User: The target is a PilZ domain-containing protein from Myxococcia.

Target sequence: MPMAKKPDERRHFERIERRDTIKIKEYRYPERGRFQQARIIDLSAGGLQIETKRHFAEGTVLKIEMNFTGWQRYTPGFLKYFGTAAQRPLVVLAEVVRCLDQVPGHRYEVGVRFTGIDESHRRALVRFIRAEVLKR

Starting nanobody, numbered sequentially: QVQLVESGGGLVQPGGSLRLSCAASGSDISDYRMGWYRQAPGEQRESVASMTRFGIIYYADSVKGRFTISRDNAKNTVALQMNSLKPEDTAVYYCHAYDFDFRRSEEYWGQGTQVTVSS

Backbone model:
């Protein structure tokens, strides 16, 4: 699928469609509250779009736990720590860029930018996404 | 720069139908989340129907089963088929395009088209 080209700007990270269930919550000091489930719409190494059951204001910081299959094999030390399988979630902090109604009162599309991600995990995510794109 | 132009609004009796169309120019809509919003006098603009760039569709509860969103990437248009219209559907309907990017998102609105459902 061809990408739109803009003057002086280019996409930095590839995006892929995903439908994984993930966990999210508002990130505030002191940290409290329960994770709630959300569903990915698309994923990149710089951010994601998610389907949520609640509205989140722009600028809200979320803690996100993503445990989708296969990303861990691209992390440093994967085989050393887990051998045949790793079940560690990818944990990030992300800022809400936009929250759009999908079903008013019930469902929202939330775009977030990663603001707290370990760089080794970002690199793993880049490799994971590249591999997913190539599987076509 | 994307431009969105709605058409197909008008006056219709309760129980009637209308088909709204949104013609896009300036970019290929296949890369965008497309949606229809509406705003009645004195109320906030609300989502009516939307479709992700991957084709996942959502409807407001008040219109589910009566309205159908569709997109035609070859014609660069999005449509809203509105059946079994009710007076409560009276509003200005807006076409909306959105492309999330973690560095710089794009968002565009049409000028709106009036739909009036009245005896």
């Amino acid at each position: 699928m061809p990408m739109a080209k803009k003057p002086d700007e280019r996409r930095h990270f590839e995006r892929i469609e995903r439908r994984d269930t993930i966990k999210i919550k508002e990130y505030r000091y002191p940290e409290r509250g329960r994770f709630q489930q959300a569903r990915i719409i698309d994923l990149s190494a710089g951010g994601l779009q998610i389907e949520t059951k609640r509205h989140f204001a722009e600028g809200t910081v979320l803690k996100i736990e993503m445990n989708f299959t296969g990303w861990q094999r691209y992390t440093p030390g994967f085989l050393k720590y887990f051998g045949t399988a790793a079940q560690r979630p990818l944990v990030v902090l992300a800022e809400v860029v936009r929250c759009l109604d999908q079903v008013p009162g019930h469902r929202y599309e939330v775009g977030v930018r990663f603001t707290g991600i370990d760089e080794s995990h970002r690199r793993a995510l880049v490799r994971f996404i590249r591999a997913e794109v190539l599987k076509r | 720069q994307v431009q969105l132009v709605e058409s197909g609004g008008g006056l219709v009796q309760p129980g009637g139908s209308l088909r709204l169309s949104c013609a896009a120019s300036g970019s290929d809509i296949s890369d965008y989340r497309m949606g229809w919003y509406r705003q009645a006098p004195g109320e906030q603009r609300e989502s009516v129907a939307s479709m992700t760039r991957f084709g996942i569709i959502y409807y407001a509860d008040s219109v589910k089963g009566r309205f159908t969103i569709s997109r035609d990437n070859a014609k660069n248009t999005v449509a809203l088929q509105m059946n079994s219209l009710k007076p409560e559907d009276t509003a200005v309907y807006y076409c909306h395009a959105y492309d999330f990017d973690f560095r710089r998102s794009e968002e565009y609105w049409g000028q709106g088209t009036q739909v009036t459902v009245s005896s």

All structures and binding effects here are computed predictions, not experimental measurements.

Does the S30L/R53Q variant bind better or worse than the starting sequence?

Expert: Worse; predicted binding drops. The binder's Arg53 rests against target Arg15, close to Arg11. Glutamine removes that like-charge pairing but only grazes Arg15, and the binder's Ile56 loses target Arg19. Position 30 makes no lasting contact as serine or leucine. Lost packing may outweigh the charge relief, though neither mutation is tested alone.

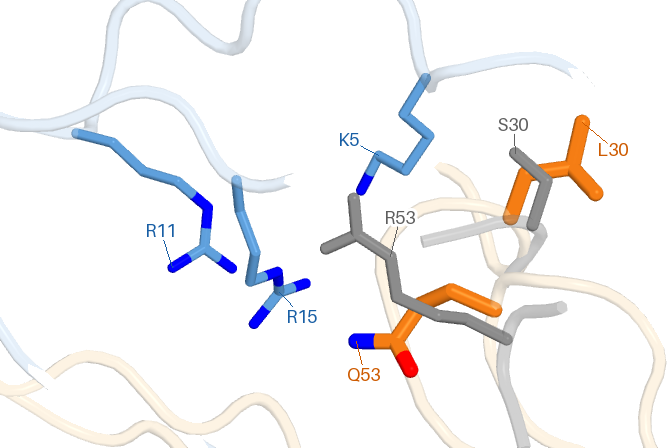
S30L/R53Q near target Lys5, Arg11 and Arg15, with old side chains gray, new ones orange and target residues blue. Each close-up shows one of several predicted models, with close polar atoms joined by dashes; the text follows the consensus of the predictions, so the two can differ.

User: If we introduce D31Q/R33D, should we expect an improvement?

Expert: No, expect a steep decline, with no reliable placement of the binder. Its Asp31 has no stable contact, but Arg33 lies against target Leu100, hydrogen-bonds to the Asp101 backbone and forms a salt bridge with Glu109. Aspartate would face that glutamate with a like charge, a plausible but unisolated cause.

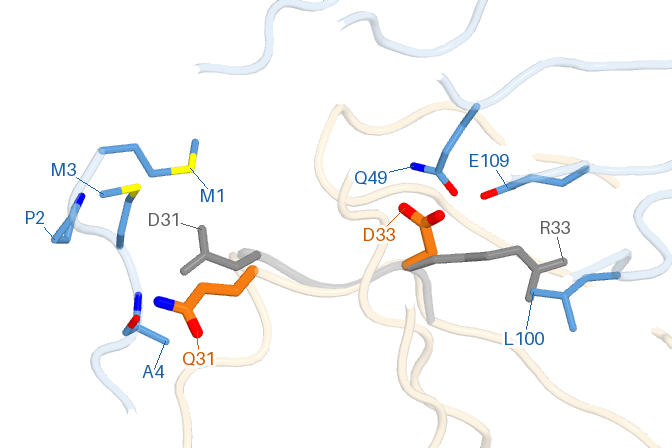
D31Q/R33D overlaid on the parent pose, near target Leu100 and Glu109.

User: What would Y58N/Y98D do to binding strength?

Expert: Probably weaken it greatly, and the predicted arrangement becomes uncertain. The binder's Tyr58 hydrogen-bonds to target Glu51 and contacts Gln102 and Val103, while its Tyr98 covers target Arg98 and Leu100. Short polar side chains are unlikely to replace those broad rings.

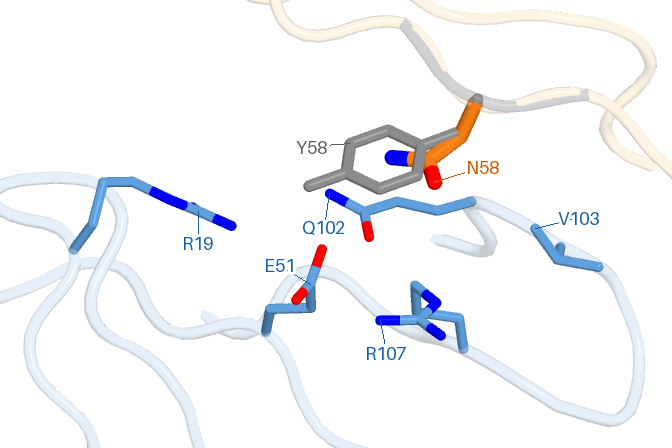
Y58N overlaid on the parent pose, near target Glu51, Gln102 and Val103.

User: After Y59H/F100Y, how well does the nanobody bind?

Expert: Probably far less well, with no dependable docked structure. Its Tyr59 only brushes the target, whereas Phe100 nestles among target Leu48, Gln49, Val97, Gly111 and Val112. An added hydroxyl may fit poorly in this largely nonpolar patch, but Y59H could also contribute.

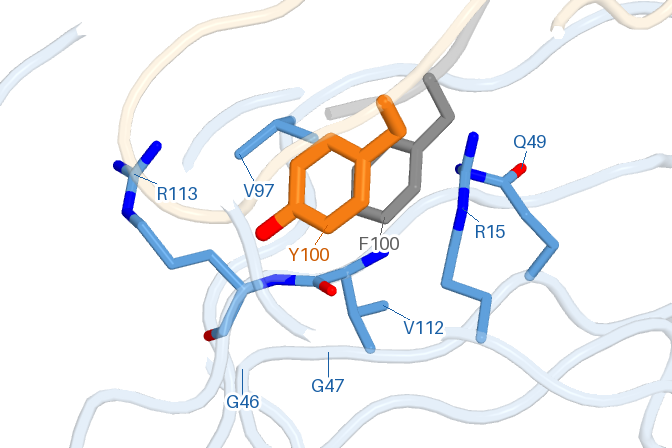
F100Y with target Gln49, Val97 and Val112.

User: Is F54M/Y58R predicted to improve on the parent sequence?

Expert: No, it is a large step backward in the prediction. The binder's Phe54 contacts target Glu17 and Asp42, while methionine keeps only Glu17. Its Arg58 forms a salt bridge with target Glu51 but lacks the tyrosine's packing. The binder also shifts, and its Arg33 leaves target Leu100. The new charge pair seems not to compensate for the two lost rings.

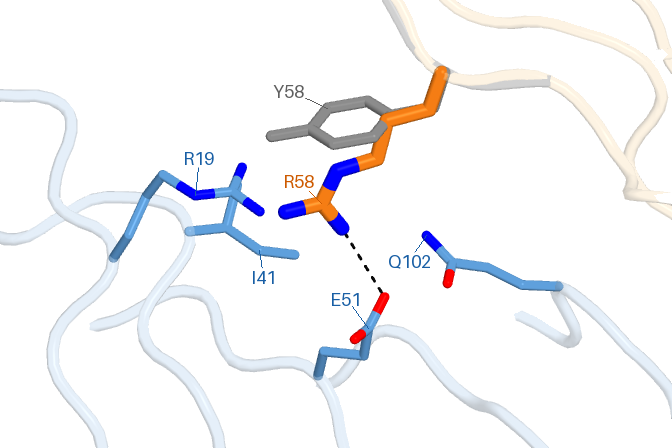
Y58R near target Glu51 and Gln102, with the parent overlaid on the variant's pose.

User: How does Y98Q affect recognition of the target?

Expert: Predicted recognition suffers badly, and no convincing binding geometry emerges. This single mutation removes the binder's ring from target Arg98 and Leu100. Flexible, polar glutamine presumably cannot supply the same flat packing surface, which may also help explain the Y58N/Y98D result.

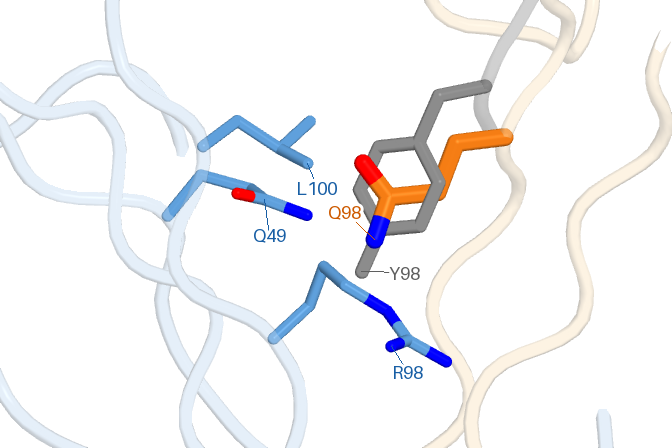
Y98Q beside target Gln49, Arg98 and Leu100.

User: Does I56R/R103A bind better or worse than the parent sequence?

Expert: Better; predicted binding improves, and this becomes the parent sequence. The binder's Ile56 contacts target Arg19, while Arg56 reaches Ile41 despite Arg19's nearby positive charge. Replacing the binder's Arg103 removes glancing contacts with target Arg10 and His12, and the neighbouring Arg104 now rests on Arg10. Either mutation could account for the gain.

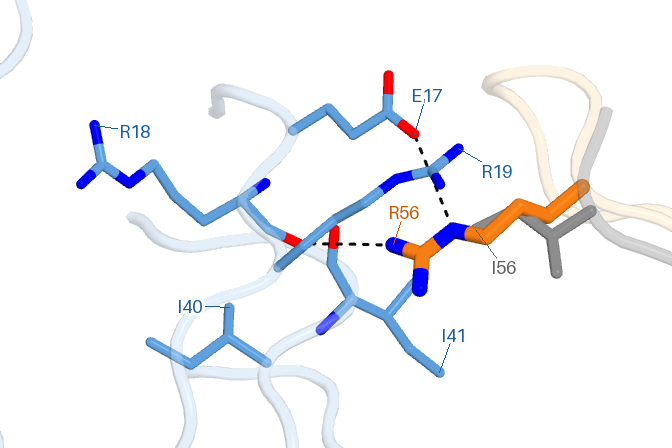
I56R among target Glu17, Arg19 and Ile41.

User: Should we expect an improvement from F102P?

Expert: Yes, improvement is expected, and the mutation is carried forward. The binder's Phe102 lies against target His12, Phe13 and Gly46. Proline keeps Gly46 and adds packing and a backbone hydrogen bond with Arg113, while the binder's Phe100 regains target Leu48, a contact lost with the previous variant. Proline restricts the backbone, so it may hold CDR3 in a suitable shape.

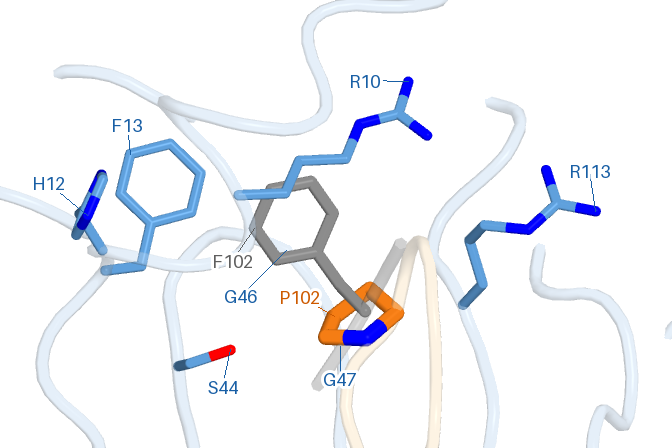
F102P near target Phe13, Gly46 and Arg113.

User: What would you expect F100Q to do to binding?

Expert: Probably weaken it sharply. The binder's Gln100 retains the backbone hydrogen bond to target Arg15 and adds bonds to Gln49 and Glu109. However, it loses the ring's contacts with Leu48, Val97, Gly111 and Val112, and the binder moves. Filling this patch with a hydrophobic group appears to matter more than adding polar bonds.

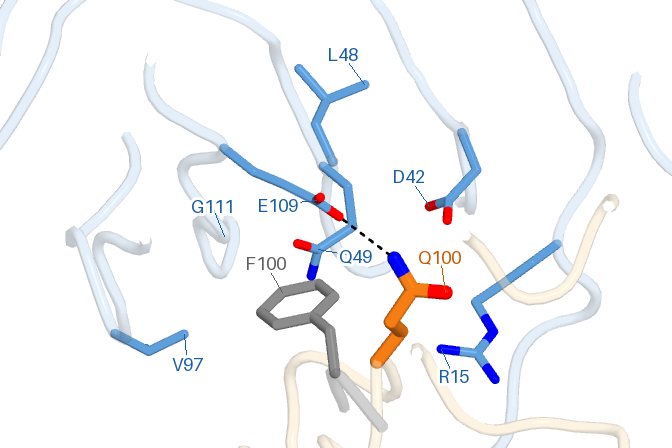
F100Q with target Leu48, Gln49, Val97 and Glu109.

User: How well does the nanobody bind after F54Y?

Expert: Probably better than before, so this variant is the new parent sequence. The binder's Tyr54 preserves phenylalanine's contacts with target Glu17 and Asp42, adds Ile41 and hydrogen-bonds to Asp42. The hydroxyl likely helps because it finds a partner while the ring keeps packing. The gain comes despite the binder's Arg56 losing a salt bridge to target Glu17.

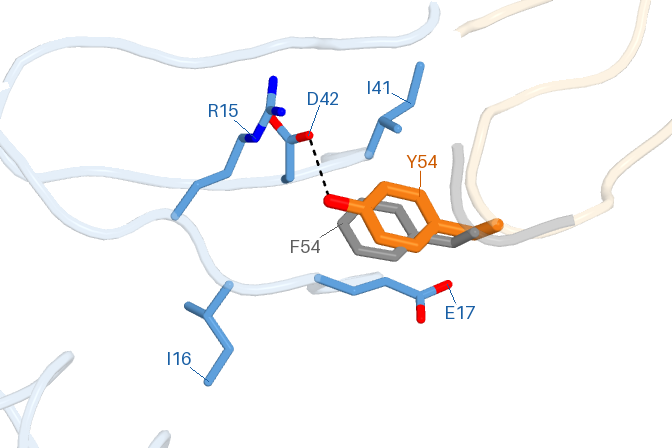
F54Y beside target Glu17, Ile41 and Asp42.

User: Is R33Q predicted to be an improvement?

Expert: No, it is a predicted step backward. The binder's Gln33 hydrogen-bonds to target Glu109, but the salt bridge is gone, along with the Leu100 packing and the bond to the Asp101 backbone. Arginine's length and charge seem to serve all three together. Glutamine fares less badly than the earlier aspartate pair, consistent with avoiding repulsion from Glu109.

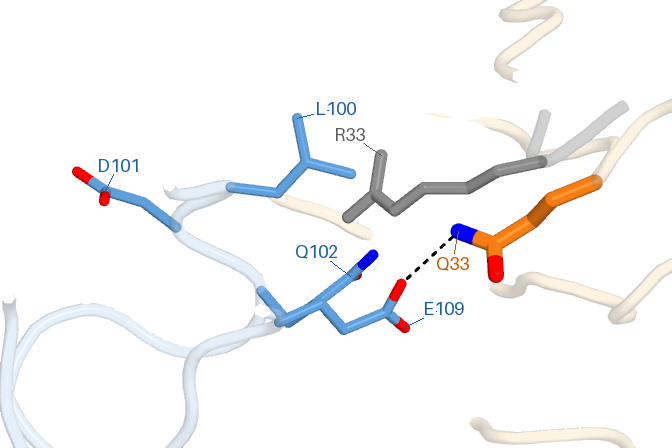
R33Q near target Leu100, Asp101 and Glu109.

User: What is the effect of Y54D on recognition?

Expert: Recognition is predicted to suffer greatly. The binder's Asp54 still touches target Glu17 and forms a salt bridge with Arg19, but gives up tyrosine's Ile41 and Asp42 contacts. A second new salt bridge, from binder Arg53 to target Asp42, does not rescue it. Losing the ring and placing a negative charge near two acidic residues may both hurt.

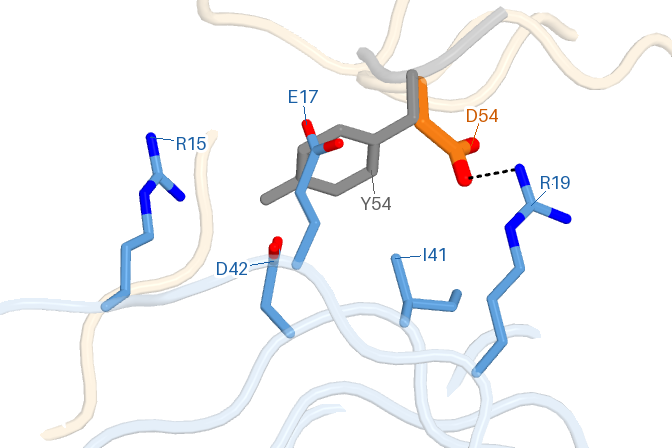
Y54D among target Glu17, Arg19, Ile41 and Asp42.

User: Does Y58T/F100Y bind better or worse than the parent sequence?

Expert: Worse, according to the prediction. The binder's Thr58 keeps target Gln102 but loses Val103 and the hydrogen bond to Glu51. Its Tyr100 lies against target Ile41, Asp42 and Gln49, away from phenylalanine's place by Leu48 and Val97. That relocation suggests the patch does not welcome a hydroxyl, though tyrosine here is never tested alone.

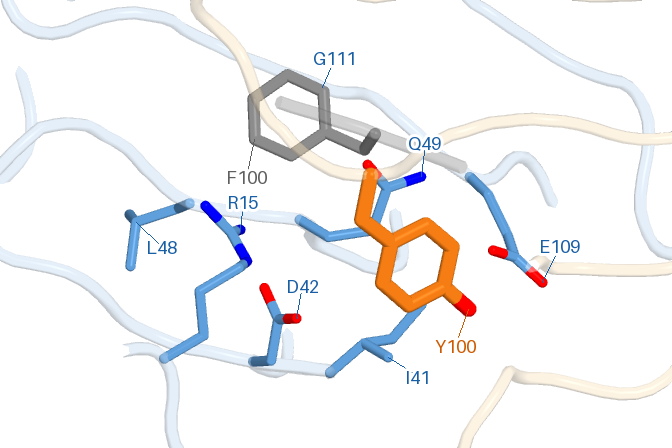
F100Y with target Ile41, Asp42, Leu48 and Gln49.

User: If we introduce R104Y, should the binder improve?

Expert: No, expect no meaningful change, and the parent sequence stays. The binder's Arg104 makes a backbone hydrogen bond with target Arg10, whereas tyrosine leans against that residue. One modest contact seems to substitute for another.

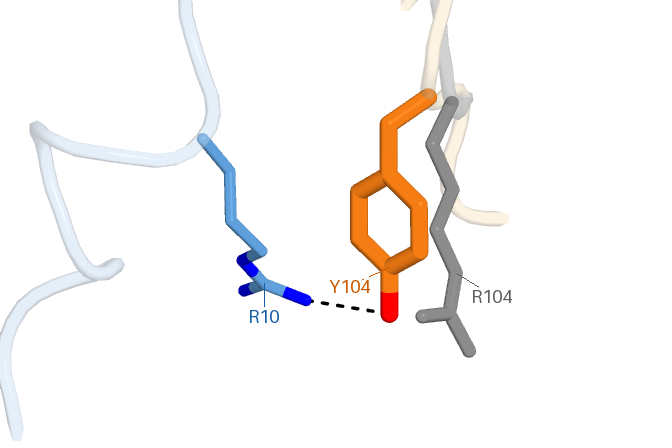
R104Y beside target Arg10.

User: What would S50F do to binding strength?

Expert: Probably weaken it substantially. The binder's Ser50 lightly touches target Asp101 and Gln102, and phenylalanine merely skims Asp101. Meanwhile, binder Ser47 loses target Asp101, and binder Tyr58 loses target Val103 and its bond to Glu51. The bulky ring may disturb its neighbours without finding a useful surface itself.

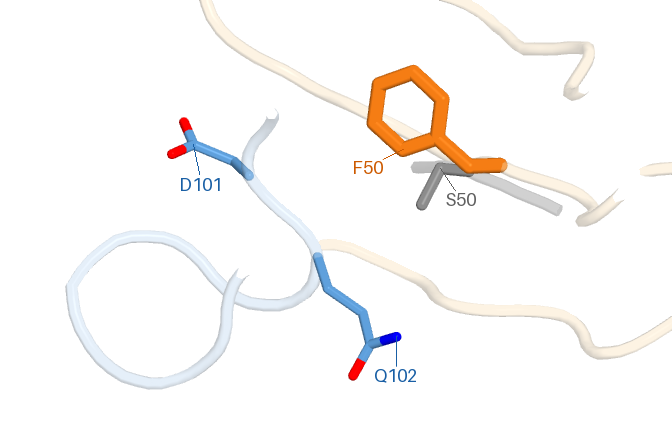
S50F near target Asp101 and Gln102.

User: After Y54K, how well does the nanobody bind?

Expert: Probably much less well. The binder's Lys54 touches only target Glu17, losing Ile41 and Asp42, and forms no salt bridge despite the acidic surroundings. Binder Arg56 also loses its packing against target Arg19. With both charges disfavored at position 54, the aromatic ring seems more valuable than charge matching.

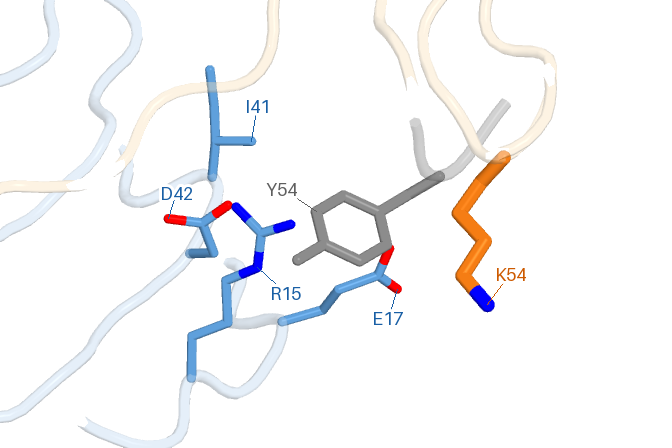
Y54K near target Glu17, Ile41 and Asp42.

User: Which design is best overall?

Expert: The one carrying F54Y/I56R/F102P/R103A. It is predicted to bind far better than the starting nanobody, with a confidently modelled interface.

Final sequence: QVQLVESGGGLVQPGGSLRLSCAASGSDISDYRMGWYRQAPGEQRESVASMTRYGRIYYADSVKGRFTISRDNAKNTVALQMNSLKPEDTAVYYCHAYDFDPARSEEYWGQGTQVTVSS

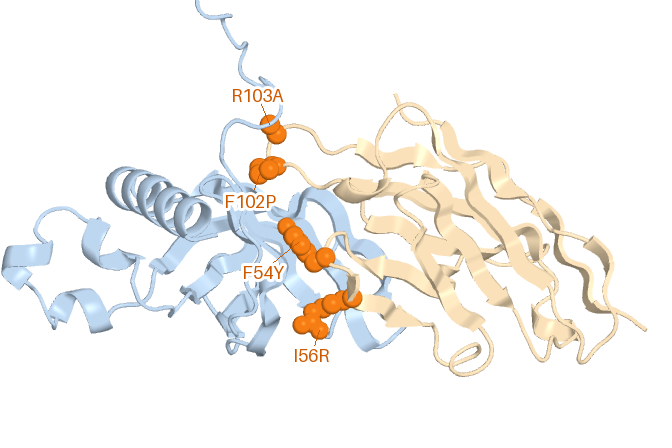
The final complex, with the target pale blue, the binder pale orange and side chains that differ from the start as orange spheres.

User: What does this target want from a binder?

Expert: The predictions favor aromatic rings on the target's strands: binder Phe100 by Leu48, Val97 and Val112, Tyr98 over Arg98 and Leu100, and Tyr54 against Ile41 with a hydrogen bond to Asp42. Tyr58, bonded to target Glu51, also looks worth keeping, although it is only replaced in paired mutations.

Around those rings, they favor binder Arg33 opposite target Glu109, proline at 102 and a small residue at 50. Arg56 and Ala103 are supported only as a pair, while 104 accepts arginine or tyrosine. The binder's Asp99, Glu106 and Glu107 form salt bridges with target arginines, but no variant tests them.

The predictions argue against bulk at 50, removing the charge at 33, and polar groups at 100. Above all, they disfavor trading a well-packed ring for a charged or polar side chain, even when that creates a new salt bridge or hydrogen bond.